The binder covers an acidic patch of bacterial flavodoxin, where a loop with exposed hydrophobic side chains leads into a helical stretch rich in aspartate, glutamate and asparagine. All structures and effects described here are computed predictions, judged at the interface, and none is a measurement.

Target sequence: MNKTAIFYGSSTGNTESVAKQIAKLLNADVFDVADNPVEELKNYDNLIFGASTWGIGDLQDDWDNYISELENTDLSGKVCAIFGLGDGASYADSFVDGIGTIYKAIENKGCKIAGFVETTGYDYEASTAEIDGKFVGLPLDEDNESNLTNDRIDKWVEQLKAEFK

Starting binder, a three-helix minibinder of 88 residues: GEEERRREVIRQMKMARGREQLAVYQRALERLLRSGPEGDPEARREFERQIRAMIPAYREYLRLMEAGEAEEAWQSLRREMRAAFDQD

Structure prediction before any mutation:
């Protein structure tokens, strides 16, 4: 598997913990978007983006600045995947919309997007991350379904090992 | 030059996203007010509080961005987002 990096934004540490867990399983480098790691994007063939959803379609605040830089970056030849933390009970109609927000930012930047996840087993009403009946990234719900997180990560990582360059 | 063009493109992208998010929160408030009192009252009150905080936050952000005050606009929006949502 070619060089892989994870770019995450985190306030209270939950998204950071998930990013580091995935990085250990993939032997990936890890960057905090708060440090504005735009030049680092060029050094990796496989990119993973991770954020929590705030409100309706907003991301954790460090992502707000970074996502505009990402949107202005050519990702030709790369394979990208997205994971996101959300709350399916409190934000049932906008569950993990942050995954959808990141997806929209990168879908026309020349990359292939991997890591689509079946919606089976998730409890929510609506999400912008759901496209053609699948999530365009890995949803995680530490508020309501934290007991499922490790299994969801393990399966997703095995999927990415097959889909990454 | 190239850096000035890049900064202007990013500024335009941020303003476009800000307008979209303002509209998102405005529509959410409209739906909330039309739906009546359903579900957990405390969760509904917290959701309403968050929506009502973000509408003026994005209005002020866009006003400051249009006035050329990009750094102040970002710091203003960041402060309001943290007050409304600061959890992970």
């Amino acid at each position: 598997m070619n060089k892989t990096a994870i770019f995450y934004g985190s306030s209270t540490g939950n998204t950071e913990s998930v990013a580091k867990q995935i990085a250990k399983l993939l032997n990936a480098d890890v960057f905090d978007v708060a440090d504005n790691p735009v030049e680092e994007l060029k050094n990796y063939d496989n990119l993973i983006f991770g954020a929590s959803t705030w409100g309706i379609g907003d991301l954790q605040d460090d992502w707000d600045n970074y996502i505009s830089e990402l949107e202005n970056t050519d990702l030709s030849g790369k394979v990208c995947a997205i994971f996101g933390l959300g709350d399916g009970a409190s934000y049932a109609d906008s569950f993990v919309d942050g995954i959808g927000t990141i997806y929209k930012a990168i879908e026309n930047k020349g990359c292939k997007i991997a890591g689509f996840v079946e919606t089976t087993g998730y409890d929510y009403e609506a999400s912008t991350a759901e496209i053609d009946g699948k999530f365009v990234g890995l949803p995680l719900d530490e508020d309501n379904e934290s007991n499922l997180t490790n299994d969801r990560i393990d399966k997703w990582v095995e999927q990415l090992k097959a889909e990454f360059k | 030059g190239e850096e000035e063009r890049r900064r202007e493109v990013i500024r335009q992208m941020k303003m476009a996203r800000g307008r979209e998010q303002l509209a998102v929160y405005q529509r959410a408030l409209e739906r909330l007010l039309r739906s009546g009192p359903e579900g957990d009252p405390e969760a509904r009150r917290e959701f309403e509080r968050q929506i009502r905080a973000m509408i003026p936050a994005y209005r002020e952000y866009l006003r400051l961005m249009e006035a050329g005050e990009a750094e102040e606009a970002w710091q203003s929006l960041r402060r309001e987002m943290r007050a409304a949502f600061d959890q992970d």

Substitutions are always in the binder, and each step is made on the running best.

## Step 1: Gln21Arg/Trp74Phe

Problem: Gln21, in helix 1, hydrogen-bonds to the target's Asp58 and Ile56 backbone. Trp74, in helix 3, rests on target Asp61. What does Gln21Arg/Trp74Phe do?

Solution: Predicted affinity rises sharply, and this becomes the running best. Arg21 keeps the backbone bond and forms a salt bridge with Asp58, while Phe74 touches target Asn65 as well as Asp61. Positive charge plausibly suits the acidic loop, though either substitution could be responsible.

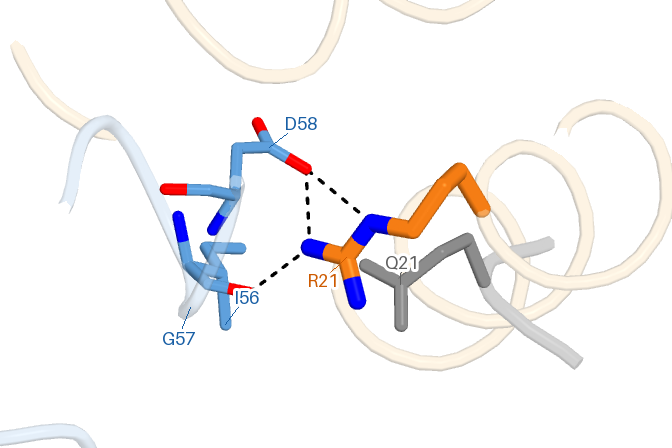
Gln21Arg near target Ile56, Gly57 and Asp58, with the old side chain gray, the new one orange and target residues blue. Here and below, any dashes link polar atoms that lie close in one sampled model; the description keeps to bonds found in a majority of the models.

## Step 2: Arg21Tyr/Arg82Met

Problem: Arg21 pairs with target Asp58. Arg82, in helix 3, bridges to target Asp61 and Asp62 and touches Ser11 and Trp54. How does Arg21Tyr/Arg82Met fare?

Solution: It scores far below the running best, and the model cannot place the binder reliably. Removing two positive charges from an acidic interface is a likely cause.

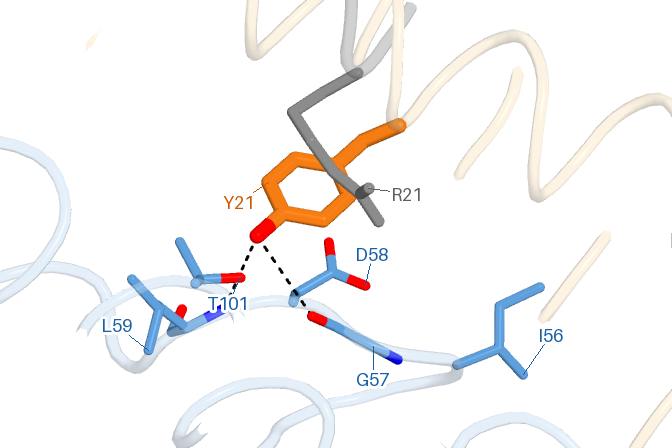
Arg21Tyr with target Ile56, Gly57, Asp58, Leu59 and Thr101.

## Step 3: Arg17Glu/Phe74Val

Problem: Arg17, in helix 1, pairs with target Asp64 and lies against Ile67. Phe74 covers target Asp61 and Asn65. What follows from Arg17Glu/Phe74Val?

Solution: By the model, binding is much less likely. The binder shifts, Glu17 finds no lasting partner, and Val74 only grazes target Asp64. Glutamate is probably repelled here, and valine may be too short to replace the ring.

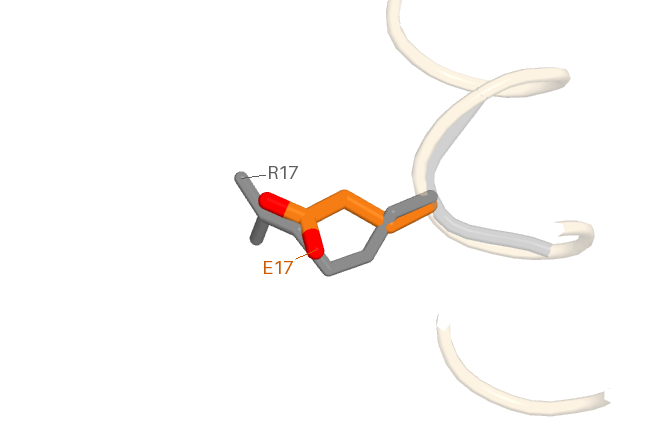
Arg17Glu, with the old binder overlaid on the new pose and no target residue near enough to draw.

## Step 4: Arg17His/Arg78Asn

Problem: Arg17 pairs with target Asp64, and Arg78, in helix 3, with target Asp61 and Asp62. What about Arg17His/Arg78Asn?

Solution: Predicted affinity falls steeply, and no trustworthy pose emerges. Both replacements are shorter and largely uncharged, so neither is likely to maintain the salt bridges.

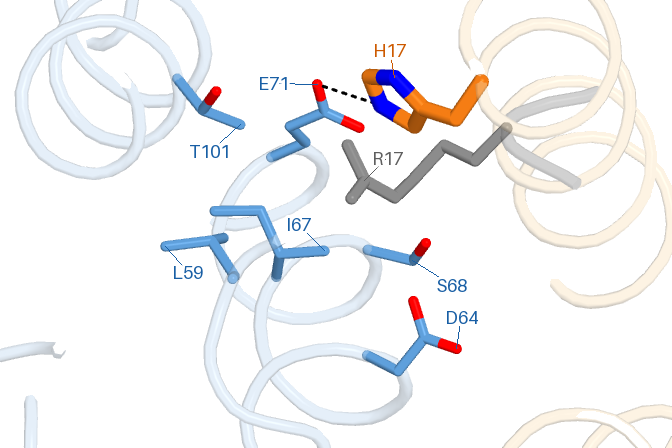
Arg17His with target Leu59, Asp64, Ile67, Ser68, Glu71 and Thr101.

## Step 5: Ile10Leu/Arg21Leu

Problem: Ile10, in helix 1, sits against target Ser68, Glu69 and Asn72, while Arg21 holds the target loop. What does Ile10Leu/Arg21Leu bring?

Solution: The design scores far below the running best, with its placement uncertain. Leucine can supply neither Arg21's charge nor its hydrogen bond, which seems the larger loss, although the altered shape at position 10 may also matter.

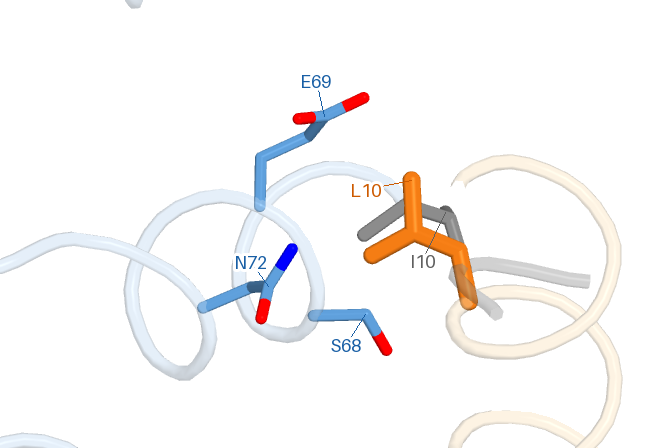
Ile10Leu with target Ser68, Glu69 and Asn72.

## Step 6: Arg31Ala/Met81Arg

Problem: Arg31, in helix 1, has no regular contact with the target. Met81, in helix 3, leans on target Trp54 and Asp58. How does Arg31Ala/Met81Arg compare?

Solution: Predicted affinity rises, and both substitutions are carried forward. Arg81 forms salt bridges with target Asp58, Asp61 and Asp64, although Arg78 loses its bridge to Asp61. Ala31 stays off the target, so the new charge among the aspartates is the likelier explanation.

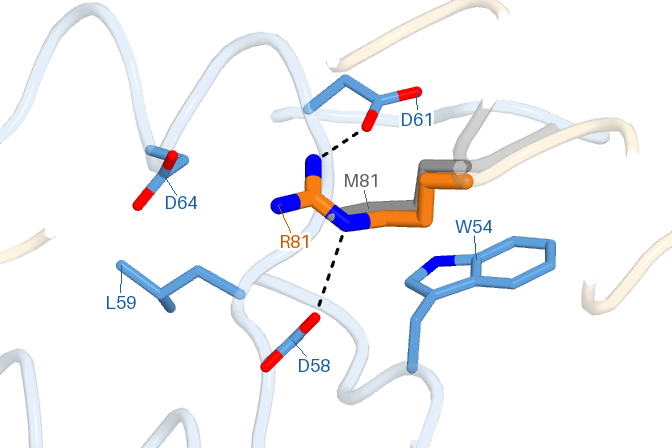
Met81Arg with target Trp54, Asp58, Leu59, Asp61 and Asp64.

## Step 7: Phe74His/Phe85Leu

Problem: Phe74 lies on target Asp61 and Asn65, and Phe85, further along helix 3, on target Trp54 and Gly55. Where does Phe74His/Phe85Leu land?

Solution: It scores below the running best. Leu85 keeps the same partners, while His74 touches Asn65 but loses Asp61. The smaller side chains may cover the surface less well.

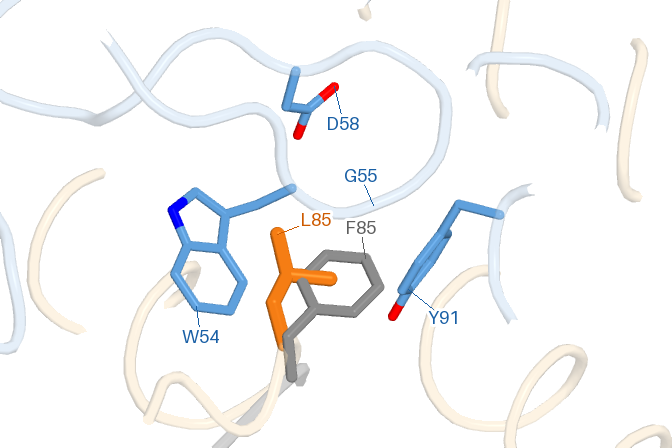
Phe85Leu with target Trp54, Gly55, Asp58 and Tyr91.

## Step 8: Arg21Lys/Phe74Leu

Problem: Arg21 engages target Ile56, Gly57 and Asp58, and Phe74 spans target Asp61 and Asn65. What happens with Arg21Lys/Phe74Leu?

Solution: The model makes this design far less likely to bind. Lys21 retains the salt bridge and backbone bond but loses Gly57, and Leu74 loses Asp61. Such modest changes do not fully explain the drop, though flat guanidinium and phenyl groups may fit better.

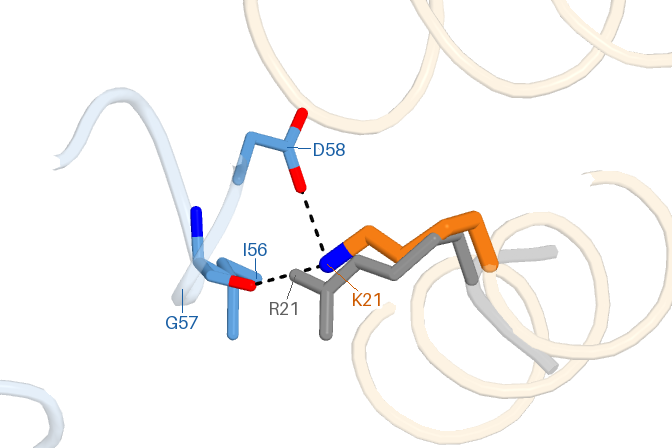
Arg21Lys with target Ile56, Gly57 and Asp58.

## Step 9: Arg6His/Tyr58Arg

Problem: Arg6, in helix 1, forms a salt bridge with target Glu69. The binder's Tyr58, in helix 2, hydrogen-bonds to the target's Asp58. What is the effect of Arg6His/Tyr58Arg?

Solution: It scores above the running best and takes its place. His6 hydrogen-bonds to Glu69, and Arg58 makes a salt bridge with Asp58. Arg81 gives up that aspartate, and Arg78 regains its bridge to target Asp61. The charges may now be better distributed, but neither substitution is tested alone.

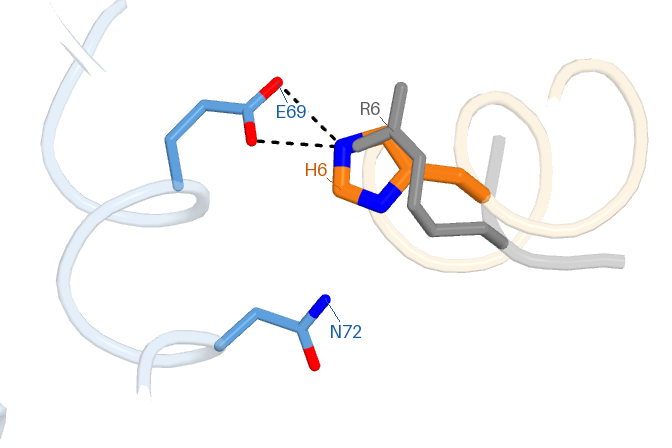
Arg6His with target Glu69 and Asn72.

## Step 10: Met13Lys/Arg59Glu

Problem: Met13, in helix 1, rests on target Ser68, Glu71 and Asn72. Arg59, in helix 2, has no steady target partner. What does Met13Lys/Arg59Glu do?

Solution: Predicted affinity holds about level, so the running best stays. Lys13 keeps Ser68 and Asn72 but not Glu71, and Glu59 stays off the target. Lysine's long hydrocarbon stem can probably stand in for methionine.

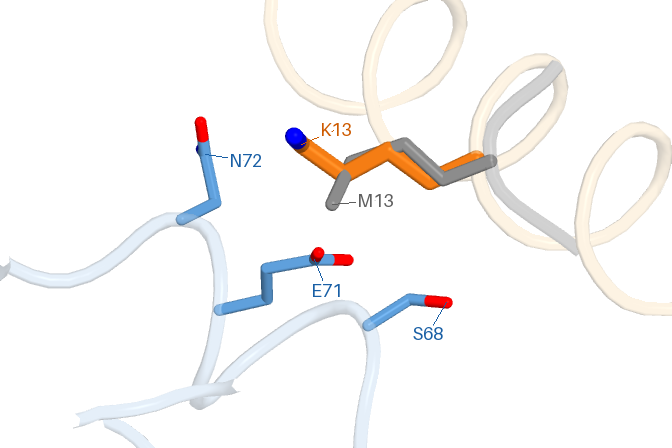
Met13Lys with target Ser68, Glu71 and Asn72.

## Step 11: Ala70Met/Arg78Lys

Problem: Ala70, in helix 3, makes no lasting target contact, while Arg78 touches and pairs with target Asp61. How does Ala70Met/Arg78Lys fare?

Solution: It scores about even with the running best and is not kept. Met70 finds no partner, and Lys78 lies against Asp61 without the salt bridge. A positive charge nearby may be enough.

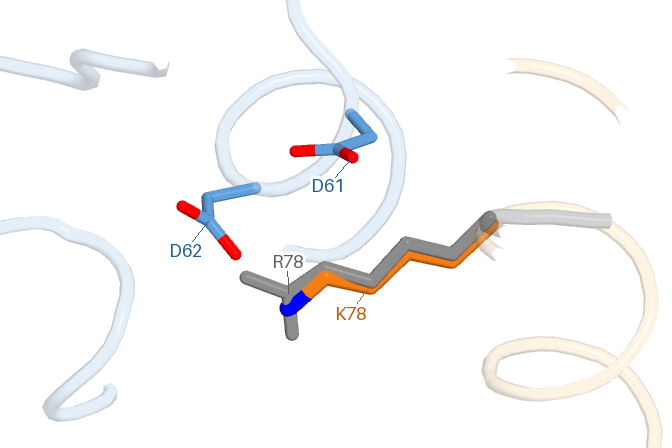
Arg78Lys with target Asp61 and Asp62.

## Step 12: Val9Ile/Arg78Lys

Problem: Val9, in helix 1, just brushes target Asn72, and Arg78 pairs with target Asp61. What about Val9Ile/Arg78Lys?

Solution: By the model, binding is about as likely as before. Ile9 still only brushes Asn72, and Lys78 again touches Asp61. Position 9 seems too peripheral for an extra carbon to matter.

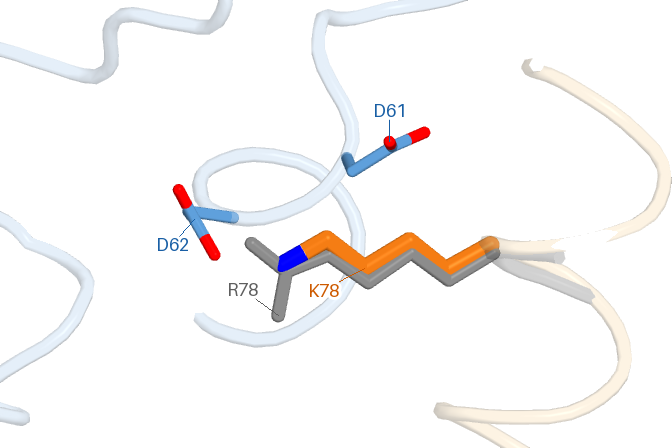
Arg78Lys beside target Asp61 and Asp62.

## Step 13: Met13Lys/Arg78Lys

Problem: Met13 lies on target Ser68, Glu71 and Asn72, and Arg78 on target Asp61. What comes of combining them as Met13Lys/Arg78Lys?

Solution: Predicted affinity hardly moves. Lys13 again drops Glu71, while Lys78 touches Asp61 and now bridges to target Asp62. The neighbouring aspartates apparently offer a flexible lysine alternative partners.

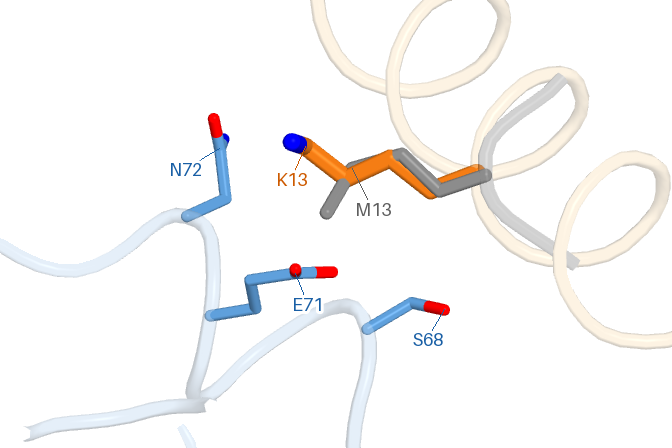
Met13Lys beside target Ser68, Glu71 and Asn72.

## Step 14: Val9Ile/Met13Lys

Problem: Val9 and Met13, a helical turn apart, both reach target Asn72, Val9 only faintly. How does Val9Ile/Met13Lys compare?

Solution: It scores level with the running best. Ile9 remains marginal, and Lys13 rests on target Ser68 and Asn72. Its charge forms no salt bridge, which may be why nothing is gained.

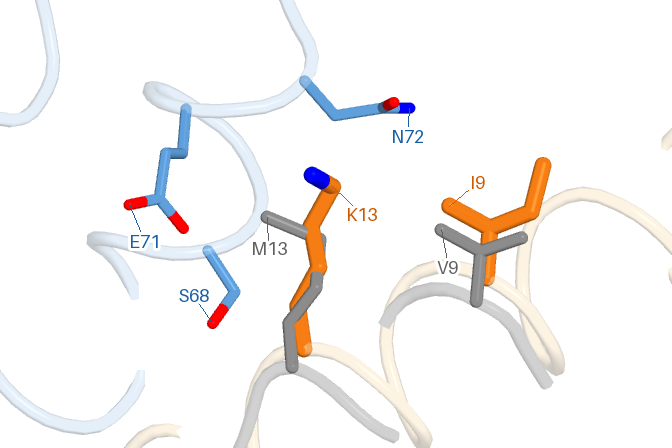
Val9Ile and Met13Lys with target Ser68, Glu71 and Asn72.

## Step 15: Met13Lys/Glu69Arg

Problem: Met13 meets target Ser68, Glu71 and Asn72. The binder's own Glu69, in a loop, has no regular target contact. What does Met13Lys/Glu69Arg change?

Solution: Predicted affinity is essentially unchanged, and the running best stands. Lys13 sits as before, and Arg69 finds no partner. Added positive charge seems to do little unless it meets an acid.

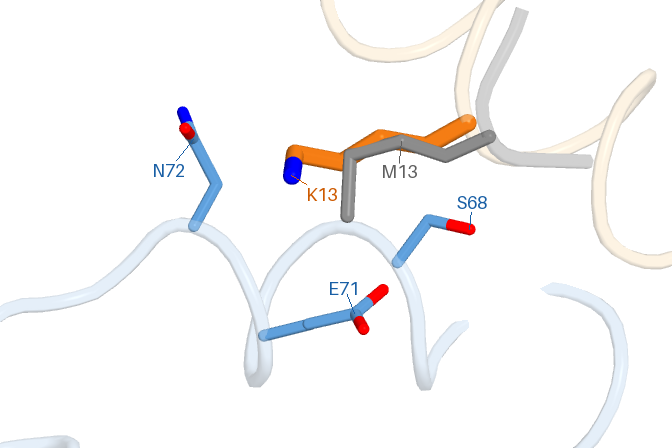
Met13Lys near target Ser68, Glu71 and Asn72.

## Step 16: His6Arg/Lys14Tyr

Problem: His6 hydrogen-bonds to target Glu69. Lys14, in helix 1, lies along target Asn65 and bonds to both its side chain and backbone. What follows from His6Arg/Lys14Tyr?

Solution: The design scores far below the running best. Arg6 restores the salt bridge to Glu69, but Tyr14 keeps only the backbone bond, and Phe74 slips off target Asp61. Since earlier running bests carry Arg6, suspicion falls mainly on the bulky, uncharged tyrosine.

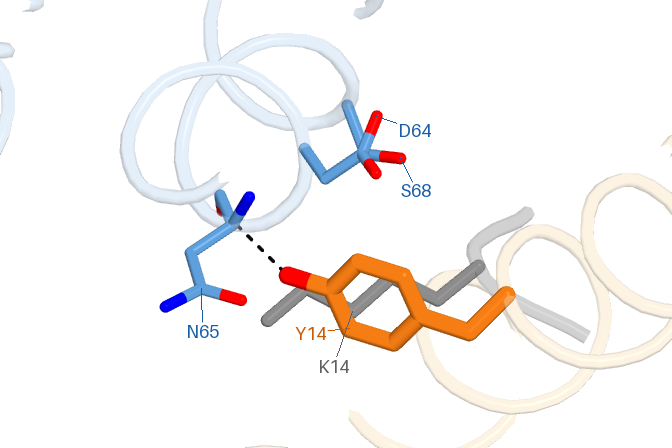
Lys14Tyr with target Asp64, Asn65 and Ser68.

## Step 17: Lys14Glu/Arg58Leu

Problem: Lys14 holds target Asn65, and the binder's Arg58 pairs with the target's Asp58. Where does Lys14Glu/Arg58Leu land?

Solution: Predicted affinity falls heavily. Glu14 scarcely reaches target Asn65 and Ser68, Leu58 has no steady partner, and Arg17 switches from target Asp64 to Glu71. Lost polar contacts and a new negative charge beside an acidic surface probably share the blame.

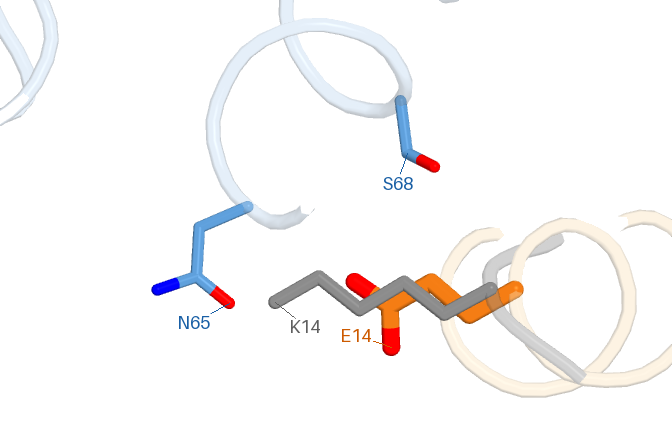
Lys14Glu with target Asn65 and Ser68.

## What this target wants

The overall best comes from step 9 and carries Arg6His/Gln21Arg/Arg31Ala/Tyr58Arg/Trp74Phe/Met81Arg. It scores far above the start, and its interface is predicted with confidence.

Final sequence: GEEERHREVIRQMKMARGRERLAVYQRALEALLRSGPEGDPEARREFERQIRAMIPARREYLRLMEAGEAEEAFQSLRRERRAAFDQD

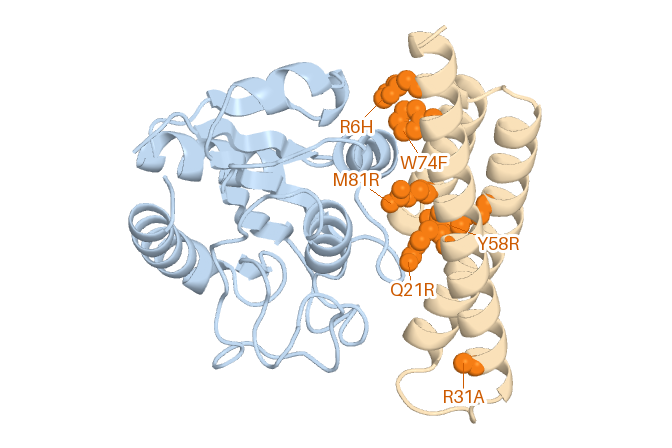
The final complex, with the target pale blue, the binder pale orange and side chains that differ from the start as orange spheres.

The predictions favor long, positive side chains aimed at the target's aspartates: binder Arg21 and Arg58 at Asp58, Arg17 at Asp64, and Arg78 and Arg81 around Asp61. Binder Lys14 supplies hydrogen bonds to target Asn65, and His6 to target Glu69.

Packing completes the modelled interface. Binder Val24, Tyr25, Phe47 and Ile51 gather around target Ile56, Phe85 covers target Gly55, and Phe74 spans target Asp61 and Asn65. Binder Ile10 and Met13 rest on the target helix near Ser68 and Asn72.

The predictions tolerate lysine at binder positions 13 and 78, and show no gain from the changes tried at 9, 59, 69 and 70. They argue against acids at 14 or 17, removing interface positive charges wholesale, replacing Arg21 even with lysine, and shrinking Phe74. Because substitutions come in pairs, each single-position preference remains an inference.